# Mutating a minibinder against a Clostridium DUF1540 protein

The starting design was a helical minibinder of 89 residues, set against a DUF1540 domain-containing protein from Clostridium.

Target sequence: MNKLGCSAMDCVNNISGLCSANVILVTGHDASSSSGTQCGTFAEKSFKNAVTSVGNTNYVGELKQIFSNNSEILMSPEVKCEARKCAYNKRGECSADNLVIFGPEARSSYGTACETFIEG

Starting binder sequence: MSEREREILRKLRELLREVRRDEGNRELMERLLEDTEKIMEETDDYEAALMFFGMQVVRAGEKRYRERFLEILRELGYDEVYEIFKKLQ

Folding the sequences together gives this model.
């Protein structure tokens, strides 16, 4: 349901700015702004991380997205969220229709943030 | 196991031997091959198995391995899969 864009290009799950994970976890239980949040599912690109991510990979979504020529978002993960102060957080799940994870220089979860966070 | 399946797995194993030398982690490389073989056996769709394996090569983020995978696809004659991965840069 959520449509997620992600600028963390060094993440193993990032395929052309989209996320190939089945599920991600946004962390930052006490966050009161985007900067207090992170993508806890981030893993730096490597063969080790590629292979260990197999069990959390949305292969059907990948195929749909590849053949769509990126005309719209067809591949997106389920988004679970610890940030309890976010207006979109409904019992630990994100209710936003569109999300952006920001982290173009990220080398770990700490370099990422949920830009869509809004205290509510 | 078909002769075609044997040929594919041999070439993929050669690539992973190179990865293993560079990164170690024999168990993970064996698991990747096993998963790839399983897709071939259960679906009888060798292109699907190559797509699965190729996406792990892409996720590894090393240009050299991706280039070797593209060579393997060309050697095996999987031109459609080759064109897909050529564009995924």
């Amino acid at each position: 349901m959520n449509k997620l864009g992600c600028s963390a290009m060094d993440c193993v799950n990032n395929i052309s700015g989209l996320c190939s994970a089945n599920v991600i976890l946004v962390t930052g239980h006490d966050a009161s702004s985007s900067s207090g949040t992170q993508c806890g599912t981030f893993a730096e690109k490597s063969f080790k991380n590629a292979v260990t991510s197999v069990g959390n990979t949305n292969y059907v979504g990948e195929l749909k997205q590849i053949f769509s020529n990126n005309s719209e978002i067809l591949m997106s993960p389920e988004v679970k969220c610890e940030a309890r102060k976010c207006a979109y957080n409904k019992r630990g799940e994100c209710s936003a229709d569109n999300l952006v994870i920001f982290g173009p220089e990220a080398r770990s979860s700490y370099g990422t943030a949920c830009e869509t966070f809004i205290e509510g | 196991m078909s002769e075609r399946e044997r040929e594919i797995l041999r070439k993929l194993r050669e690539l992973l031997r190179e990865v293993r030398r560079d990164e170690g982690n024999r168990e993970l490389m064996e698991r990747l091959l096993e998963d790839t073989e399983k897709i071939m056996e259960e679906t009888d769709d060798y292109e699907a198995a190559l797509m699965f394996f190729g996406m792990q090569v892409v996720r590894a983020g090393e240009k050299r391995y991706r280039e070797r995978f593209l060579e393997i696809l060309r050697e095996l004659g999987y031109d459609e899969v080759y064109e897909i991965f050529k564009k995924l840069q």

Every structure and binding outcome here was computed, not measured.

Binder helix 3 supplied the middle of the interface. Its F52 and Q56 met target Y59, M55 lay against target I15 and E62, and R59 formed a salt bridge with target E62. Binder M29, L32, A60 and Y65 surrounded target F47, while binder I84 covered target I66 and F67. Each trial mutated the running best, initially this design.

## 1. L88Q

Against the target, the L88Q variant was predicted to perform far worse than the running best. Binder L88, in helix 5, had no persistent target contact, yet the glutamine variant could not be placed reliably. The site may prefer a nonpolar side chain, but the contacts did not explain the loss.

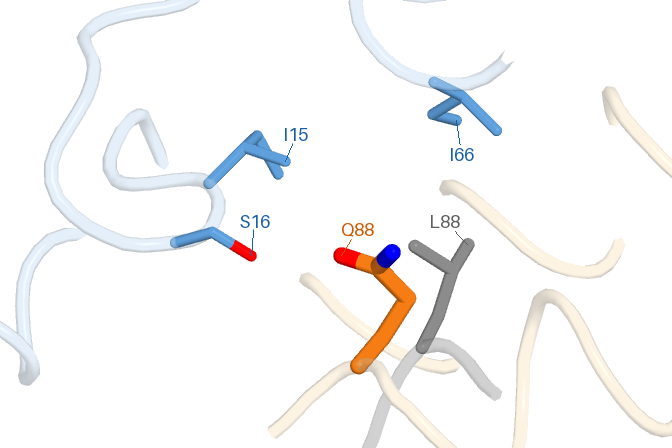
L88Q near target I15, S16 and I66, with the old side chain gray, the new one orange and target residues blue. The close-ups each come from a single predicted structure, whose polar contacts are dashed; some don't hold up in repeat predictions, and the text doesn't count them.

## 2. R59Y+A60T+G61W

With R59Y+A60T+G61W, the binder's computed affinity fell sharply, and no dependable pose emerged. Binder R59 had bonded to target S20 and E62, A60 had shared a backbone hydrogen bond with target S46, and loop residue G61 had grazed target K45. Lost charge or crowding at the end of helix 3 could have been responsible.

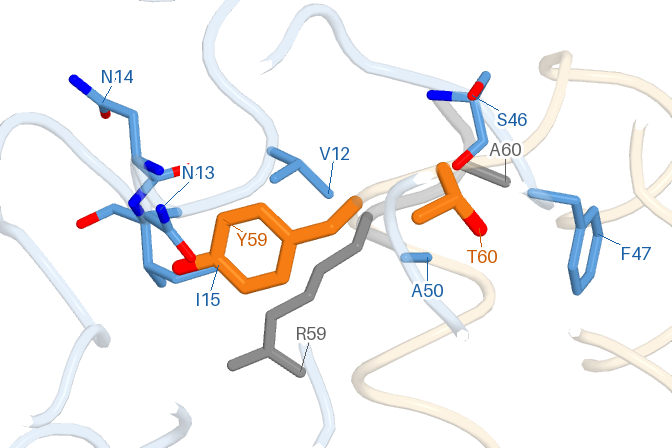
R59Y+A60T laid onto the earlier pose, near target V12, S46, F47 and A50.

## 3. V19L+L32I+F52E

Grafting V19L+L32I+F52E onto the running best greatly loosened its modelled grip, leaving its placement uncertain. Binder V19 had made no lasting contact, whereas L32 had touched target F47 and F52 had touched target Y59. Trading that aromatic pairing for a carboxylate was a plausible cause, though it was not isolated.

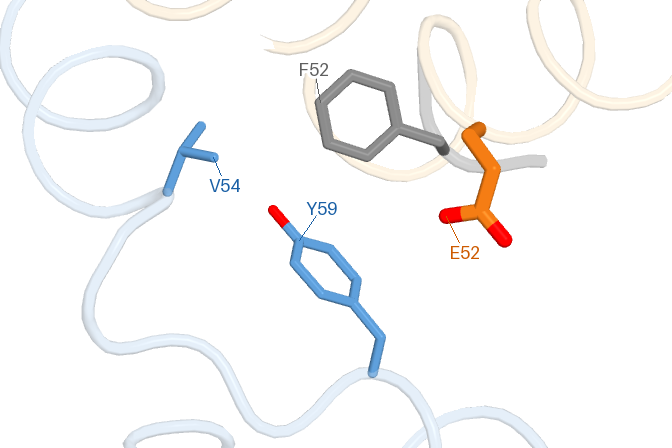
F52E laid onto the earlier pose, beside target V54 and Y59.

## 4. Y65F

The Y65F variant was expected to bind about as strongly as the running best and was not adopted. Binder Y65, in helix 4, had rested against target F47, while phenylalanine held no consistent contact. The hydroxyl appeared dispensable.

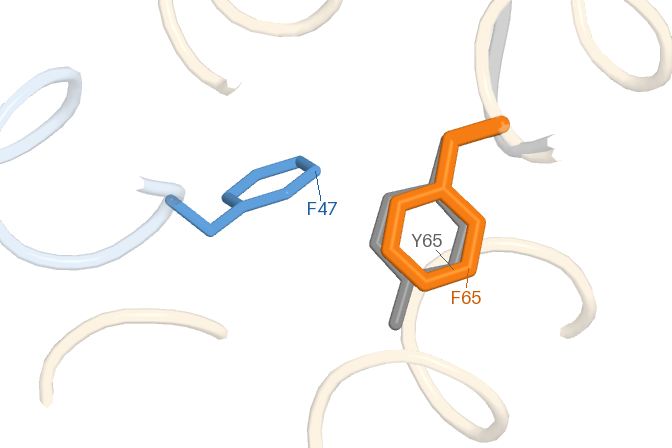
Y65F beside target F47.

## 5. Y46E

The predicted outcome of Y46E was a gain in binding, and the variant became the running best. Neither tyrosine nor glutamate at this helix 3 position engaged the target steadily, so the contacts offered no explanation. An effect on the binder's fold or overall charge was possible.

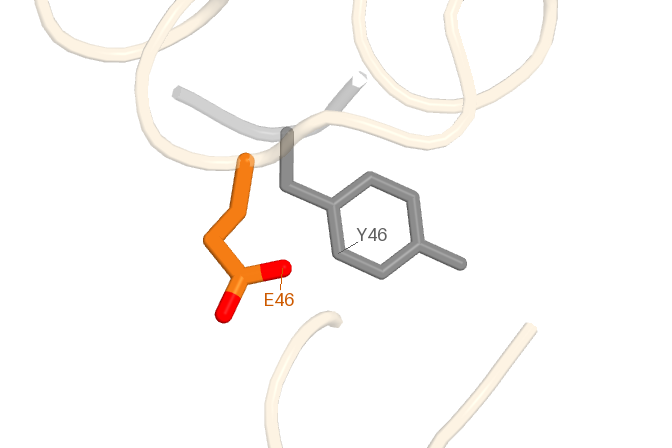
Y46E, with no target residue close enough to be drawn.

## 6. L28S+I84V+L88F

Against the target, the L28S+I84V+L88F variant performed better than the running best in the predictions, and all three mutations were carried forward. In binder helix 2, S28 kept leucine's contact with target V51 but not with target K48. In helix 5, V84 stayed on target F67, and F88 settled against target I15, which leucine had only brushed.

Binder R31 also took over from L32 at target V51, and binder M51 reached target F67. Fuller hydrophobic coverage by the new ring may have helped, but no mutation could be credited alone.

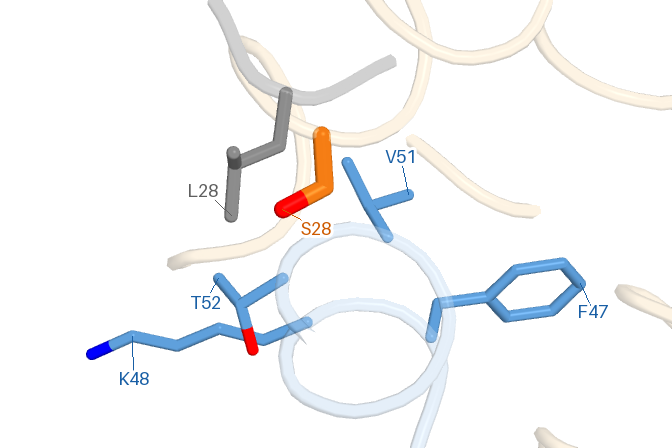
L28S near target F47, K48, V51 and T52.

## 7. F52I

With F52I, predicted affinity fell steeply. Binder F52 had spanned target V54 and Y59, whereas isoleucine reached only the tyrosine. Binder V57 also left target F47, although binder M51 gained target L63. Hydrophobicity alone seemed insufficient here, with the reach and flat face of the ring likely mattering.

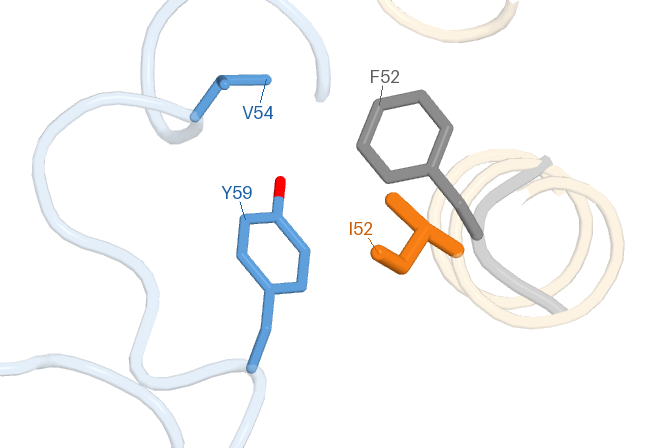
F52I beside target V54 and Y59.

## 8. L32F

Grafting L32F onto the running best loosened its computed grip. Binder L32, in helix 2, had touched target F47, and phenylalanine added target A50 and V51. Binder N25 and S28 gained contact with target F47 as binder V57 lost it. The extra bulk may have disturbed the fit around the target's ring despite touching more of the surface.

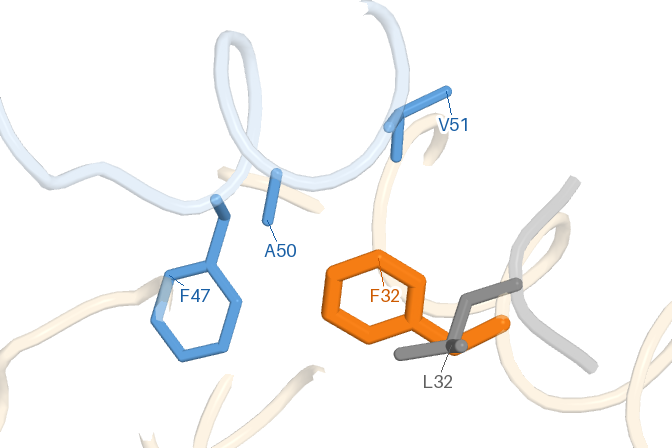
L32F beside target F47, A50 and V51.

## 9. R59E

The R59E variant was predicted to bind far less strongly and had no trustworthy pose. Binder R59 had lain against target V12 and A50, hydrogen-bonded to target S20, paired backbones with target S46 and formed the salt bridge to target E62. Reversing the charge probably turned that last attraction into repulsion.

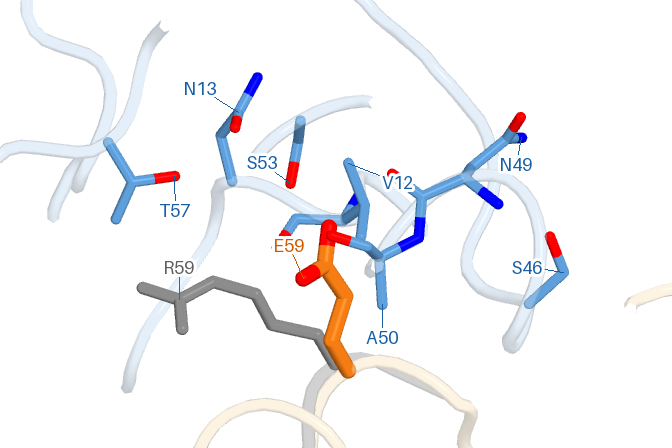
R59E laid onto the earlier pose, near target V12, S46, A50 and S53.

## 10. M55K

The computed outcome of M55K was a large loss of binding, with no settled arrangement of the complex. Binder M55 had nestled against target I15, E62 and I66. Despite the nearby glutamate, burying a charged amine beside the isoleucines was probably too costly.

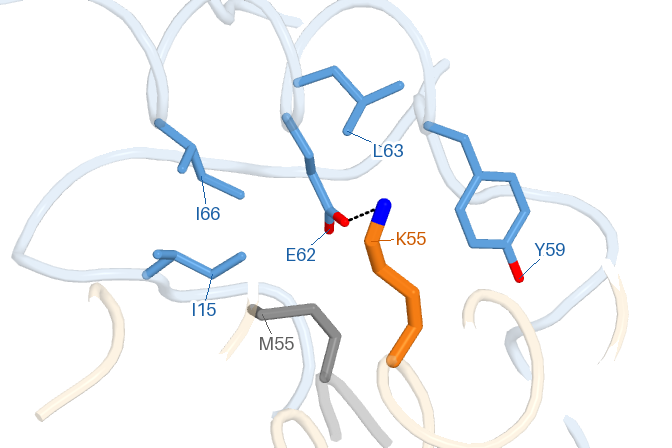
M55K among target I15, Y59, E62, L63 and I66.

## 11. N25Y

Against the target, the N25Y variant was modelled as performing worse than the running best. Binder N25, early in helix 2, had only skimmed target K48, while tyrosine leaned on target F47. The added aromatic contact did not account for the decline.

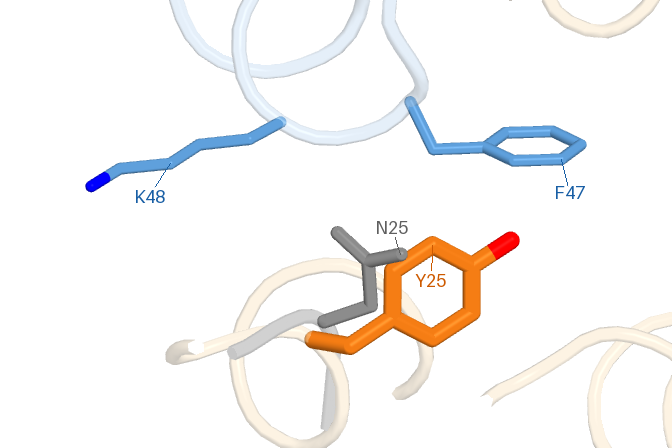
N25Y near target F47 and K48.

## 12. F52Y+M55I+A60E

With F52Y+M55I+A60E, expected affinity dropped heavily, and the binder's position became uncertain. All three sites lay in helix 3, where F52 had met target V54 and Y59, M55 target I15, E62 and I66, and A60 target F47. The added hydroxyl, the branched side chain or the charge beside a nonpolar ring could each have interfered.

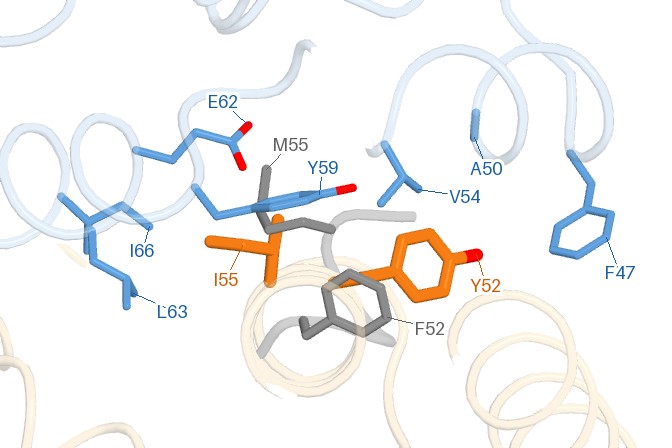
F52Y+M55I near target V54, Y59, E62 and I66.

## 13. Y65E

Grafting Y65E onto the running best severely loosened its predicted grip. Glutamate still touched target F47, as did the binder's own E62, and binder A60 gained a backbone hydrogen bond to target S46. However, binder M55 lost target I15 and E62, and binder M51 lost target F67. Since phenylalanine had been tolerated, replacing the ring with a charge may have shifted the wider interface.

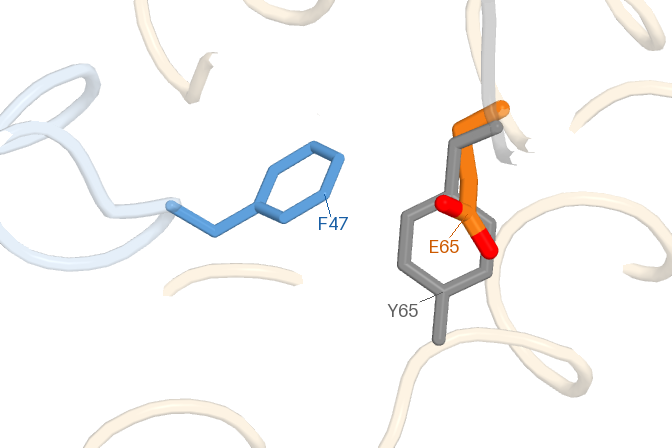
Y65E beside target F47.

## 14. M29W

The M29W variant was expected to bind much less strongly. Like methionine, tryptophan reached from helix 2 to target F47, but binder V57 lost that ring and binder M51 picked up target L63. The bulky indole may have forced the binder to sit differently.

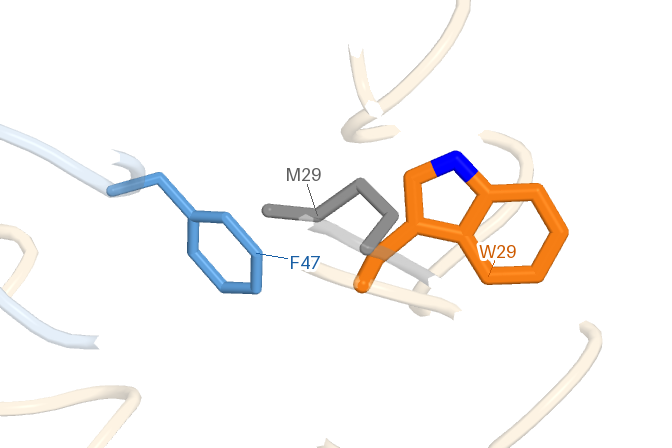
M29W beside target F47.

## 15. V19I+A48L+E67R

The modelled outcome of V19I+A48L+E67R was a loss of binding. Binder V19, in helix 1, by now touched target F47, and isoleucine did likewise. Binder L48 in helix 3 gained only a glancing contact with target L63, and position 67 in helix 4 remained unengaged. These small changes did not reveal the cause.

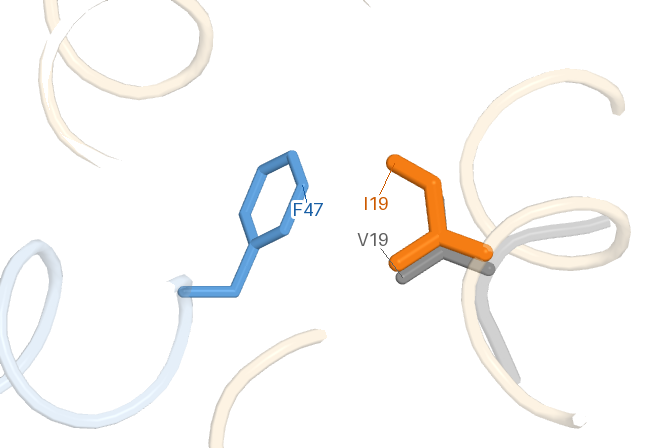
V19I beside target F47.

## 16. R59K

Against the target, the R59K variant was predicted to perform worse than the running best. Lysine preserved the contact with target V12, the backbone bond to S46 and the salt bridge to E62, but lost target A50 and the hydrogen bond to S20. Binder M55 also left target I15 and E62, while binder F88 gained target I66. Positive charge apparently did only part of the job of arginine, whose broad guanidinium group offers more hydrogen bonds.

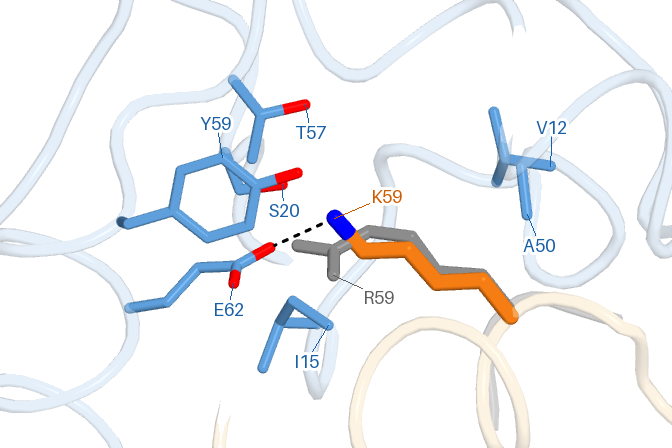
R59K among target V12, S20, A50 and E62.

## 17. R59F

With R59F, computed affinity fell drastically, and no convincing pose remained. Phenylalanine could supply neither arginine's salt bridge to target E62 nor a side-chain hydrogen bond to target S20. Nonpolar bulk seemed a poor substitute at this partly polar site.

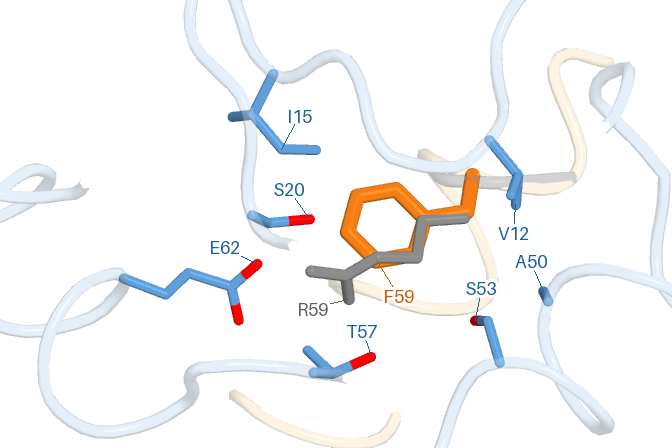
R59F laid onto the earlier pose, near target V12, S20, A50 and E62.

## 18. M29A

Grafting M29A onto the running best improved its predicted grip, and the mutation was kept. Alanine gave up methionine's contact with target F47, while binder N25 and S28 came against that ring. Together with M29W, this suggested that a small residue let helix 2 seat better. Binder V57 lost target F47 in both variants, so that loss could not explain their opposite outcomes.

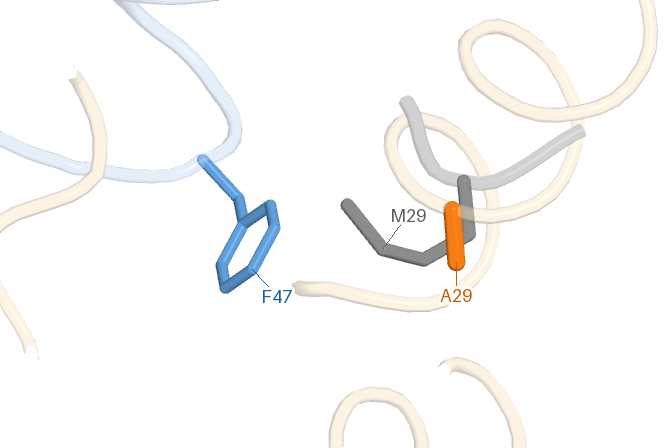
M29A near target F47.

## 19. S28A+M55L+V84F

The S28A+M55L+V84F variant was predicted to bind far less strongly. Binder A28 added target V51 and F84 added target L63, but L55 exchanged methionine's contacts for target Y59. Binder R59 lost its salt bridge and gained a hydrogen bond to target N13, binder Q56 switched from the backbone of target A50 to target Y59, and binder M51 left target F67. Rearrangement along helix 3 probably outweighed the additions, though no single mutation could be blamed.

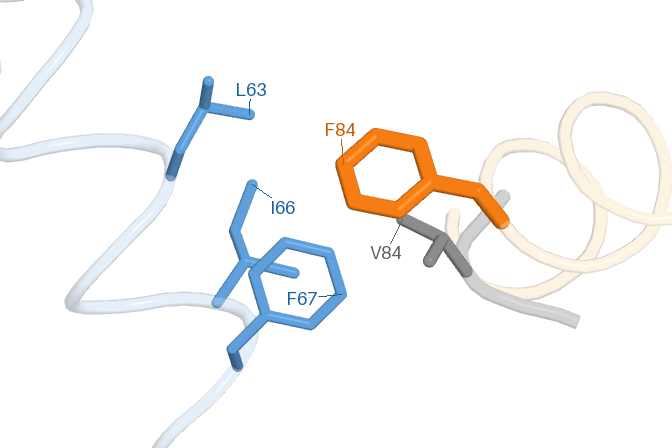
V84F beside target L63, I66 and F67.

## The final design

The overall best came from trial 18 and carried L28S+M29A+Y46E+I84V+L88F. It was predicted to bind far better than the starting design, with a confidently modelled interface.

Final binder sequence: MSEREREILRKLRELLREVRRDEGNRESAERLLEDTEKIMEETDDEEAALMFFGMQVVRAGEKRYRERFLEILRELGYDEVYEVFKKFQ

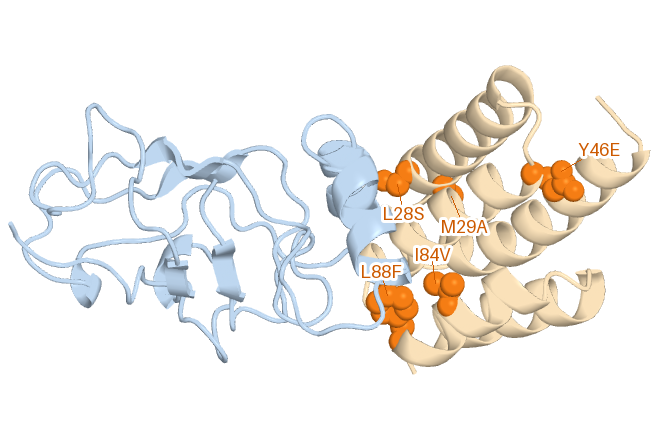
The whole final complex, with the target pale blue, the binder pale orange and side chains that differ from the start as orange spheres.

## What this target wants from a binder

The predictions favored an interface centred on binder helix 3. Arginine suited position 59, bonding to target S20 and E62, and even lysine fell short. Phenylalanine at 52 covered target V54 and Y59, and flexible, uncharged methionine at 55 fitted against target I15, E62 and I66. Binder Q56 and M51 also made contacts but were never varied.

Around target F47, the predictions favored modest bulk on helix 2, with alanine at 29, leucine at 32 and asparagine at 25, plus an aromatic ring at 65 in helix 4. Serine at 28, valine at 84 and phenylalanine at 88 were favored as a set, the last two covering target I66, F67 and I15. Glutamate at 46 helped without any steady contact.

The changes to avoid, by these predictions, were replacing binder R59, removing the ring at 52, placing charge at 55 or 65, putting glutamine at 88, and adding large aromatics at 25, 29 or 32, even where they touched more of the target.